An antibody Fv against an ACT domain-containing protein from Nonomuraea

An aspartate sat at the heart of the site on this Nonomuraea ACT domain-containing protein, a charged residue on a strand with a partly hydrophobic helix nearby. All structures and binding effects described here were inferred by computation, and none was observed experimentally.

Target: MGEFTEVRATIDGHERAAELAHAILTAGLATSIDIAEAPVPHRAEPAWQLTLVTTARQLPLLERRIKDSGADLVSEPVELP

Starting Fv: VH: EVQLVESGGGLVQPGGSLRLSCAASGFILSFAHLHWVRQAPGKGLEWVAVVNVFSGSTNYADSVKGRFTISADTSKNTAYLQMNSLRAEDTAVYYCSRGKAVIILVFFYWGQGTLVTVSS VL: DIQMTQSPSSLSASVGDRVTITCRASQDIGNWLAWYQQKPGKAPKLLIYSASRLQSGVPSRFSGSRSGTDFTLTISSLQPEDFATYYCQQFYSSSLYGTFGQGTKVEIK

Structure prediction before any mutation:
């Protein structure tokens, strides 16, 4: 049973990505978030990918917030100390 | 694309103070953890301090507690190490370093370092 | 406290040699160990994390392994550019951020 989950979420707009990251950190659902450009085929404007770690317990709350923001996500268990 | 550039090193007398800067680019400092790691001439690596920039939470090596303060100015995307009551044993190259959000304690990114010399 | 003891402190080897460097933890730290390479006048560079995971862009001649509290960095065929000092670092306990071994200097004959 994994305690931690890596989450990757993709959203359009740099400002929207920063707002989502701020909301996630404010809610205490992660302690650090990486934000990077994610190219989109056939589109000049990139999407933005957030990468973070949360607990298995917090994952449902995080998923709901990400989906309510209109973002797609994937998650996978990760082993951390 | 992630870059960290340290500055502010120099020569200082024992008991003096110095403030180091770490200018970040290619990532948003506000959501990250940032570390300082130092290396005395001819010696190994020693972790010094960390800040969770978002929460403001910090931690320090025992050797520097009470003398050093790590902080960040998110409007400038820059972190700082305020060093007070400097001692000869604080002489080192100081690196700022960053992990990844998945593993914040592994140092994936390093600046070039800035030399601090505390002459006795 | 967790102490990391590296051995040897230095070694000399020829191009093409297999080189091993060992790091021992004073207690069980799981797989939570990283290896760094540092060349003179340069910042350290991450080689391996989580005991055996190779960082992107690091040549496949580098590998890491664990046996209990003993961790090994192996260079399968030493190259001239591998002249450097190597450090291990535990990241098991966040209260002891960045505990490093004392380093191993690899010199090329």
């Amino acid at each position: 049973m994994g305690e931690f989950t890596e989450v990757r979420a993709t959203i359009d707009g740099h400002e929207r990505a920063a707002e989502l990251a701020h909301a996630i950190l404010t809610a205490g659902l992660a302690t650090s978030i990486d934000i990077a450009e994610a190219p989109v085929p056939h589109r000049a404007e990139p999407a933005w990918q957030l990468t973070l770690v949360t607990t298995a317990r917090q994952l449902p709350l995080l998923e709901r917030r990400i989906k309510d923001s209109g973002a797609d996500l994937v998650s996978e268990p990760v082993e951390l100390p | 694309e992630v870059q960290l550039v340290e500055s502010g090193g120099g020569l200082v007398q024992p008991g003096g103070s110095l403030r180091l800067s770490c200018a970040a680019s290619g990532f948003i400092l506000s959501f990250a953890h940032l570390h300082w790691v130092r290396q005395a001439p001819g010696k190994g690596l020693e972790w010094v301090a960390v800040v969770n920039v978002f929460s403001g939470s910090t931690n320090y090596a025992d050797s520097v507690k009470g003398r050093f303060t790590i902080s960040a100015d998110t409007s400038k995307n820059t972190a700082y190490l305020q060093m007070n009551s400097l001692r000869a044993e604080d002489t080192a190259v100081y690196y700022c370093s960053r992990g990844k959000a998945v593993i914040i304690l592994v140092f994936f990114y390093w600046g070039q370092g800035t030399l601090v010399t505390v002459s006795s | 406290d967790i102490q990391m003891t590296q051995s040897p402190s230095s070694l000399s080897a020829s191009v093409g040699d297999r080189v091993t460097i060992t790091c021992r933890a004073s207690q069980d730290i799981g797989n939570w160990l990283a290896w760094y390479q540092q060349k003179p006048g340069k910042a350290p560079k991450l080689l391996i994390y989580s005991a055996s995971r190779l960082q992107s862009g690091v040549p496949s001649r580098f590998s890491g392994s664990r046996s209990g509290t003993d961790f090994t960095l192996t260079i399968s065929s030493l190259q001239p550019e591998d002249f450097a000092t190597y450090y291990c670092q535990q990241f098991y306990s966040s209260s002891l951020y960045g505990t490093f071994g004392q380093g191993t200097k690899v010199e090329i004959k």

Binder residues are marked HC (heavy chain) or LC (light chain) and numbered sequentially along each chain. Residues without a prefix belong to the target.

In the starting model, the aspartate, D34, formed a salt bridge with HC R98 and a hydrogen bond with the backbone of HC A101. HC F31 lay against helix residues A18, A21, H22 and L25, reached I33 and I35, and hydrogen bonded through its backbone to S32 and I33. HC F54 covered H22, L25 and T26, HC H33 met T31, HC V102 met E6 and V53, and HC I103 met L80. LC W32 rested on the C-terminal E79, L80 and P81, with LC F91 also at P81. Each variant was compared with the parent sequence, the best design up to that point.

1. LC S94T, in CDR-L3, gave a large predicted loss of binding. Neither serine nor threonine made a stable contact with the target, although HC I103 lost its packing against L80. The added methyl group may have acted indirectly, but the contacts did not explain so large an effect.

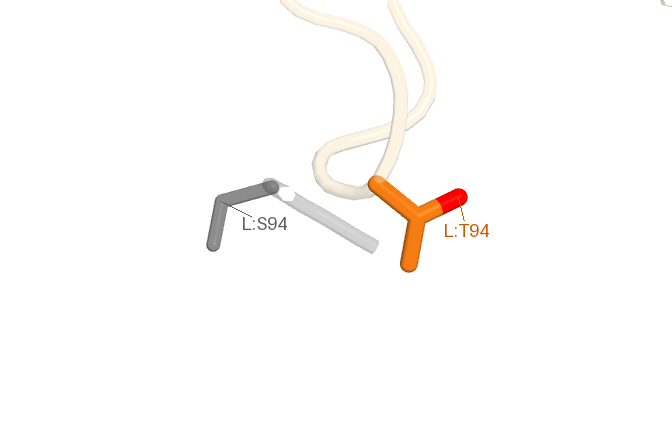
LC S94T, with no target residue near enough to draw; close-ups show the old side chain in gray, the new one in orange and any target residues in blue. Dashes in these pictures mark polar contacts in a single prediction; the discussion ignores those that don't recur across predictions.

2. HC F54I + HC I104P was predicted to be strongly deleterious. The variant could not be placed reliably on the target. Isoleucine removed the CDR-H2 ring that had covered the helix, while proline constrained the CDR-H3 backbone at a position that had only grazed S32. Either could have been responsible.

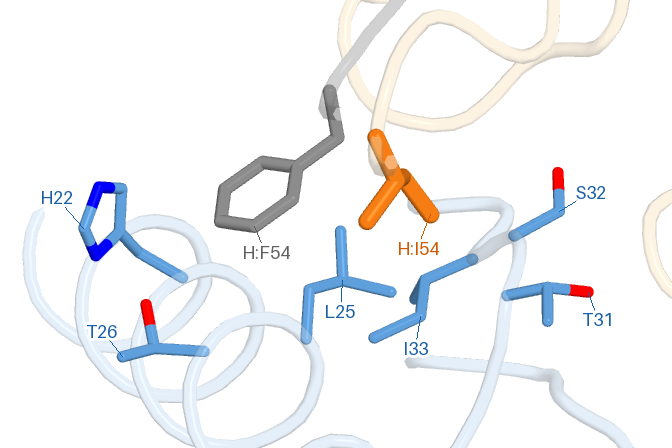
HC F54I, with the variant overlaid on the parent's pose, beside target H22, L25, T26, T31, S32 and I33.

3. With HC F54L + LC W32E + LC Y92L, predicted binding was greatly reduced. No dependable binding mode emerged. Aromatic rings were removed from both the helix and the C-terminal patch, and a glutamate replaced the CDR-L1 tryptophan beside E79, where like charges might repel. The individual effects could not be separated.

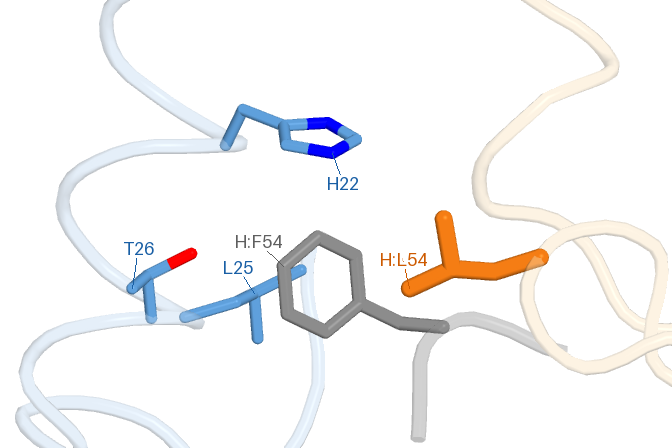
HC F54L beside target H22, L25 and T26.

4. HC I103N, in CDR-H3, improved predicted binding. Isoleucine had packed against L80, whereas asparagine only brushed it and gained no other contact. A polar side chain may have suited a partly exposed position, though the contacts alone did not account for the gain. This variant became the parent sequence.

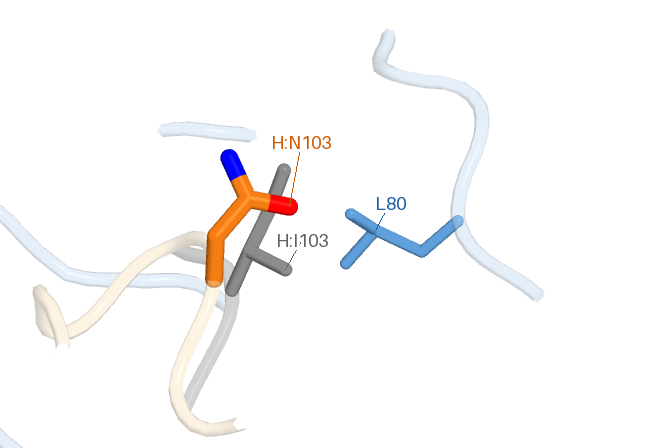
HC I103N beside target L80.

5. HC F54Y produced a predicted loss. Tyrosine still lay against H22 and L25, but replaced packing against T26 with a hydrogen bond. HC I28 gained contacts with I35 and W48, while HC H33 lost its packing with T31 and HC A101 with D34. Accommodating the hydroxyl may have pulled the binder away from these central contacts.

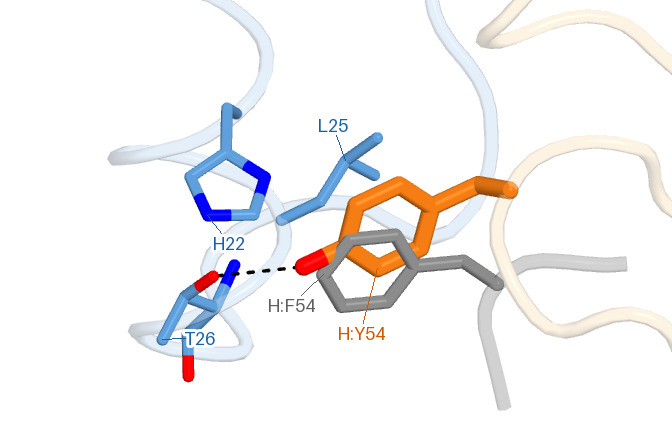
HC F54Y beside target H22, L25 and T26.

6. For HC F54L + LC F91Y + LC Y92W, the predicted loss was large. Both new CDR-L3 rings sat more closely against P81, but leucine gave up H22 and T26 and scarcely reached L25. HC G26, HC F27 and HC I28 picked up contacts along I35 to E37, while the HC F31 backbone bond to I33 and the HC H33 contact with T31 disappeared. Peripheral gains apparently could not compensate.

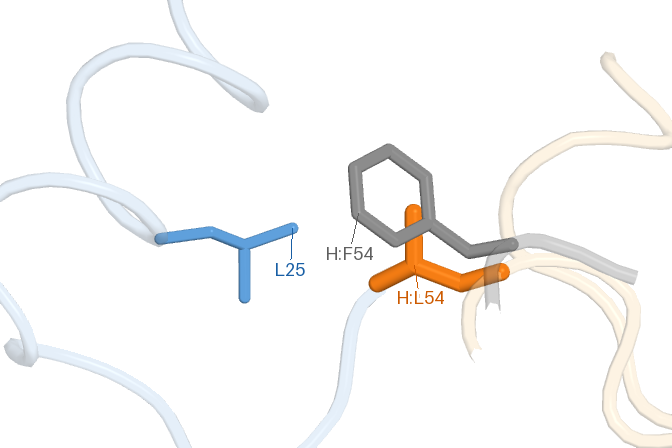
HC F54L near target L25, with the parent overlaid on the variant's pose.

7. HC A101L + HC I104V sharply reduced predicted binding. The modelled complex was too uncertain to assign contacts. In the parent, HC A101 fitted against S32, I33 and D34, whereas HC I104 was marginal to the interface. Crowding by leucine was a plausible cause, although it was not tested alone.

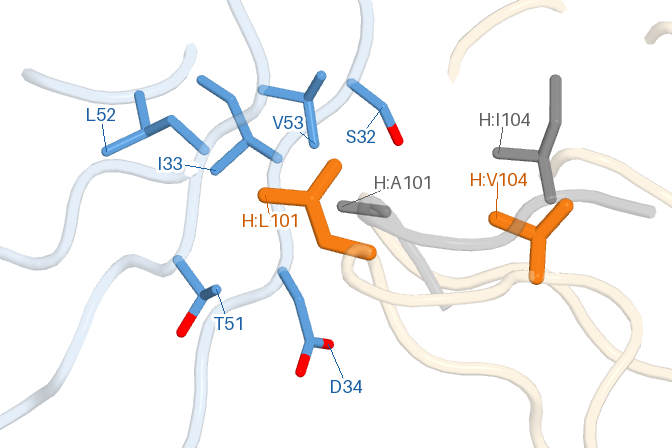
HC A101L + HC I104V beside target S32, I33, D34, T51, L52 and V53.

8. HC F54T + HC K100H was predicted to be highly deleterious. Again there was no reliable placement. Threonine offered little surface to cover the helix, and histidine would carry less positive charge than the CDR-H3 lysine that had skirted D34. Both might have contributed.

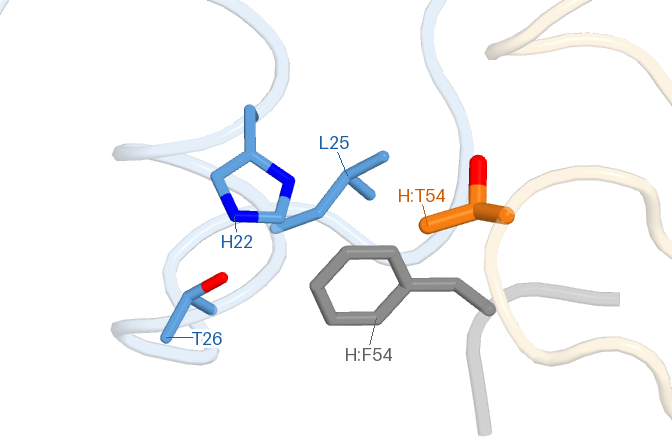
HC F54T beside target H22, L25 and T26.

9. HC N52R + LC Y92S brought a predicted gain. The CDR-H2 arginine made no lasting target contact where asparagine had grazed T31, and serine touched P81 as lightly as tyrosine had. The visible difference was at HC H33, which now hydrogen bonded to both the side chain and backbone of T31. This may have explained the gain, but neither mutation could be credited alone. Both entered the parent sequence.

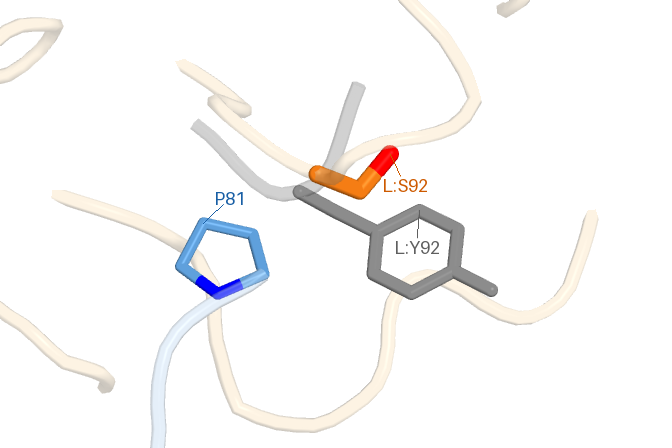
LC Y92S beside target P81.

10. Predicted binding was much reduced by HC F54Y + LC S94T. Tyrosine hydrogen bonded to H22 and T26, and threonine stayed clear of the target. HC I28 gained packing with H14 and I35, but HC H33 lost its bond to the T31 side chain and HC A101 lost its packing with S32. New bonds on the helix again coincided with fewer central contacts.

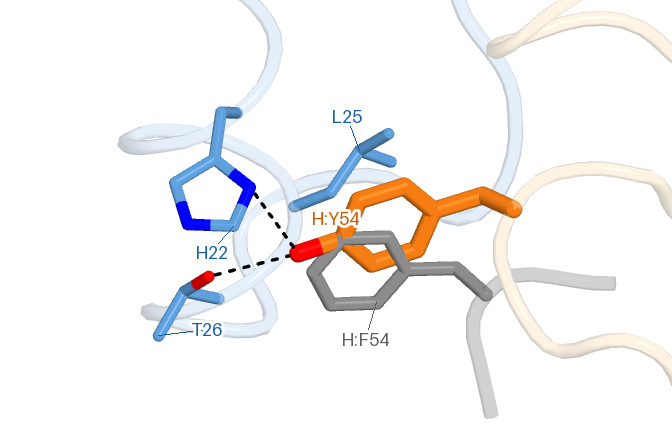
HC F54Y beside target H22, L25 and T26.

11. HC F54Y + HC K100R led to a large predicted loss. Tyrosine again bonded to H22 and T26, while arginine only skimmed E6 and D34. HC F31 lost its backbone bond to S32, and HC H33 lost packing and a hydrogen bond at T31. The resemblance to the earlier tyrosine variants pointed to HC F54Y, without clearing the arginine.

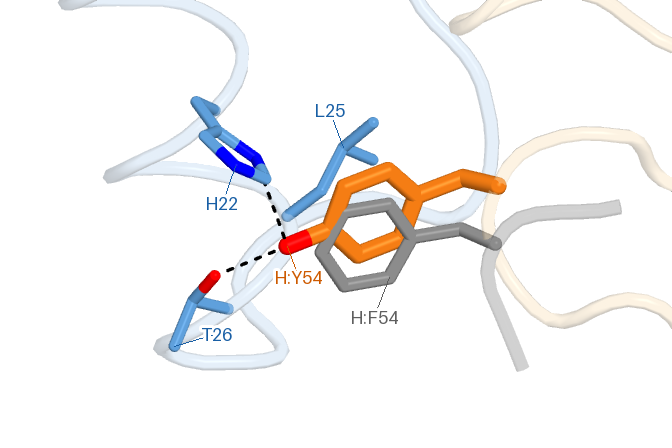
HC F54Y beside target H22, L25 and T26.

12. LC N31K, in CDR-L1, was predicted to be deleterious. Lysine formed a salt bridge with E79 where asparagine had made no persistent contact. However, HC F31 lost its backbone bond to S32, and HC H33 lost packing and a hydrogen bond at T31. A salt bridge at the rim, probably exposed to water, seemed a poor exchange for these.

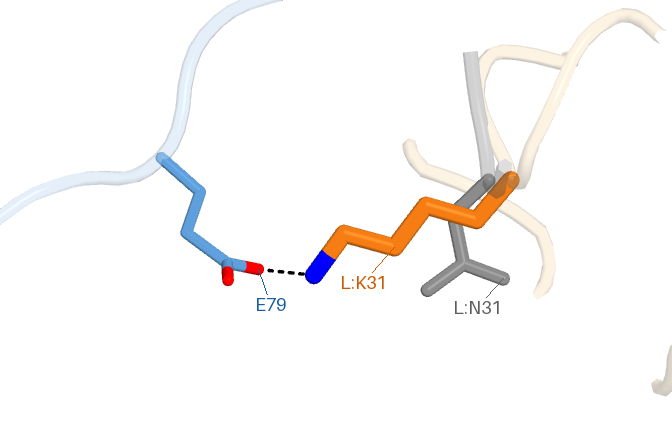
LC N31K beside target E79.

13. With HC F54M + HC N103Y, predicted binding fell steeply. Methionine retained only L25 on the helix, and tyrosine brushed E6 instead of L80. The binder shifted, gaining contacts with A36 and E37 while losing the HC F31 backbone bonds to S32 and I33 and the HC H33 bond to the T31 backbone. Either poorer helix coverage or added CDR-H3 bulk might have moved it.

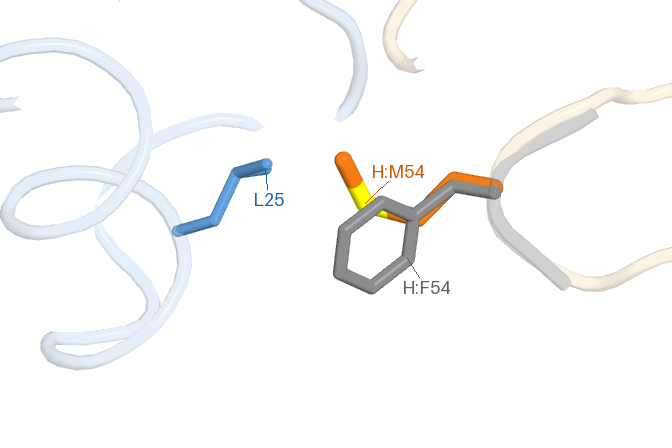
HC F54M near target L25, with the parent overlaid on the variant's pose.

14. HC A32S + HC K100L + HC N103M gave a severe predicted loss. No trustworthy complex was obtained. The original residues had only light contacts, with S32, D34 and L80 respectively. Removing a positive charge near D34 may have mattered, but so might the new CDR-H1 hydroxyl or the return of a hydrophobic residue at HC 103.

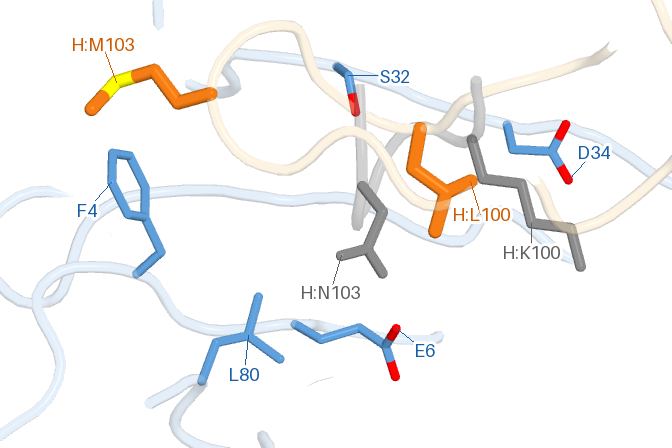
HC K100L + HC N103M beside target F4, E6, S32, D34 and L80.

15. HC R98S + HC K100T + LC S92T was predicted to be strongly deleterious. The binder's position could not be established. Serine could not reproduce the HC R98 salt bridge, and threonine removed the other positive charge near D34. This seemed a likelier cause than the small light-chain change near P81, though none was isolated.

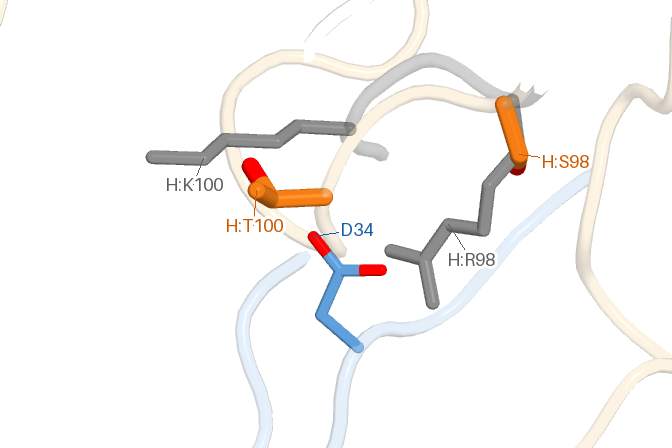
HC R98S + HC K100T near target D34, with the variant overlaid on the parent's pose.

16. HC F54Y, alone on the current parent, greatly reduced predicted binding. Tyrosine bonded to T26 and the H22 backbone. Despite some new packing at S32 and I33, the HC F31 bond to S32, the HC H33 bond to the T31 side chain and the HC A101 packing with S32 were lost. The hydroxyl alone could therefore have accounted for the losses in variants 10 and 11.

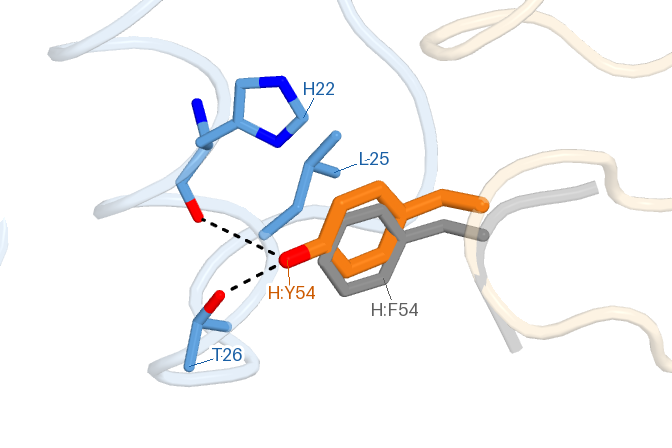
HC F54Y beside target H22, L25 and T26.

17. LC S94T, alone on the current parent, left predicted binding essentially unchanged. The position still had no stable target contact, and LC F91 lost its packing against P81. The contrast with variant 1 suggested dependence on the surrounding sequence or uncertainty in the prediction. The mutation was not retained.

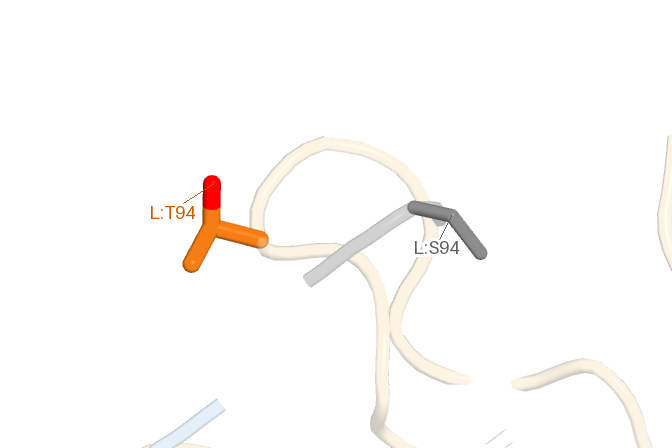
LC S94T, with the parent overlaid on the variant's pose and no target residue near enough to draw.

18. HC K100R + HC I104V + LC Y97G was predicted to be beneficial. Arginine kept a positive charge and a glancing contact at D34, valine grazed S32 as isoleucine had, and LC 97 in CDR-L3 remained off the target. Smaller side chains may have eased loop packing, but the contacts did not explain the gain or single out a mutation. All three were kept.

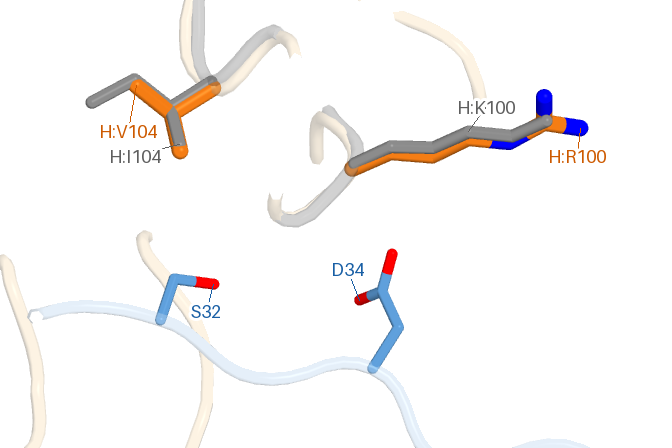
HC K100R + HC I104V beside target S32 and D34.

Variant 18 was the best design overall, with a confidently modelled interface and much better predicted binding than the start. It carried HC N52R + HC K100R + HC I103N + HC I104V + LC Y92S + LC Y97G.

Final Fv: VH: EVQLVESGGGLVQPGGSLRLSCAASGFILSFAHLHWVRQAPGKGLEWVAVVRVFSGSTNYADSVKGRFTISADTSKNTAYLQMNSLRAEDTAVYYCSRGRAVNVLVFFYWGQGTLVTVSS VL: DIQMTQSPSSLSASVGDRVTITCRASQDIGNWLAWYQQKPGKAPKLLIYSASRLQSGVPSRFSGSRSGTDFTLTISSLQPEDFATYYCQQFSSSSLGGTFGQGTKVEIK

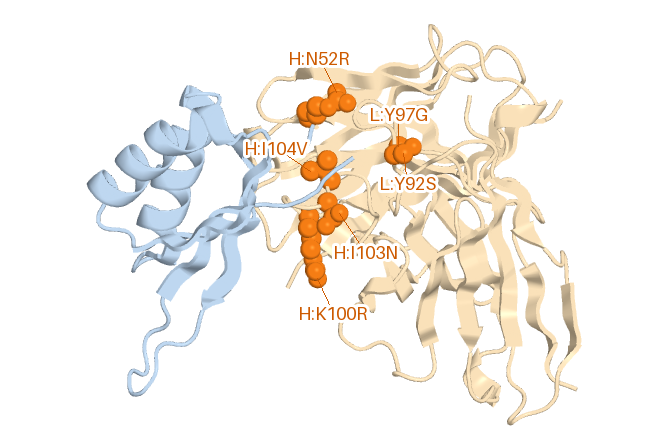
The final complex, with the target in pale blue, the binder in pale orange and side chains that differ from the start as orange spheres.

For this target, the predictions favored phenylalanines at HC 31 and HC 54 to cover the helix around H22 and L25. HC F31 also supplied backbone bonds to S32 and I33, and HC H33 bonded to T31. At D34 they favored the HC R98 salt bridge, a small residue at HC 101 and a positive charge at HC 100, although that evidence came from combined mutations. HC V102 covered E6 and V53, and the rings of LC W32 and LC F91 covered the C-terminal patch. Asparagine was preferred to isoleucine at HC 103.

The predictions argued most clearly against replacing HC F54: every variant that did so lost predicted binding, even when the change was just an added hydroxyl. They also disfavored variants that added bulk at HC 101, removed positive charge near D34, or gained contacts at the rim at the expense of those along T31 to D34. The favored changes lay at the margins of the interface and left that core in place.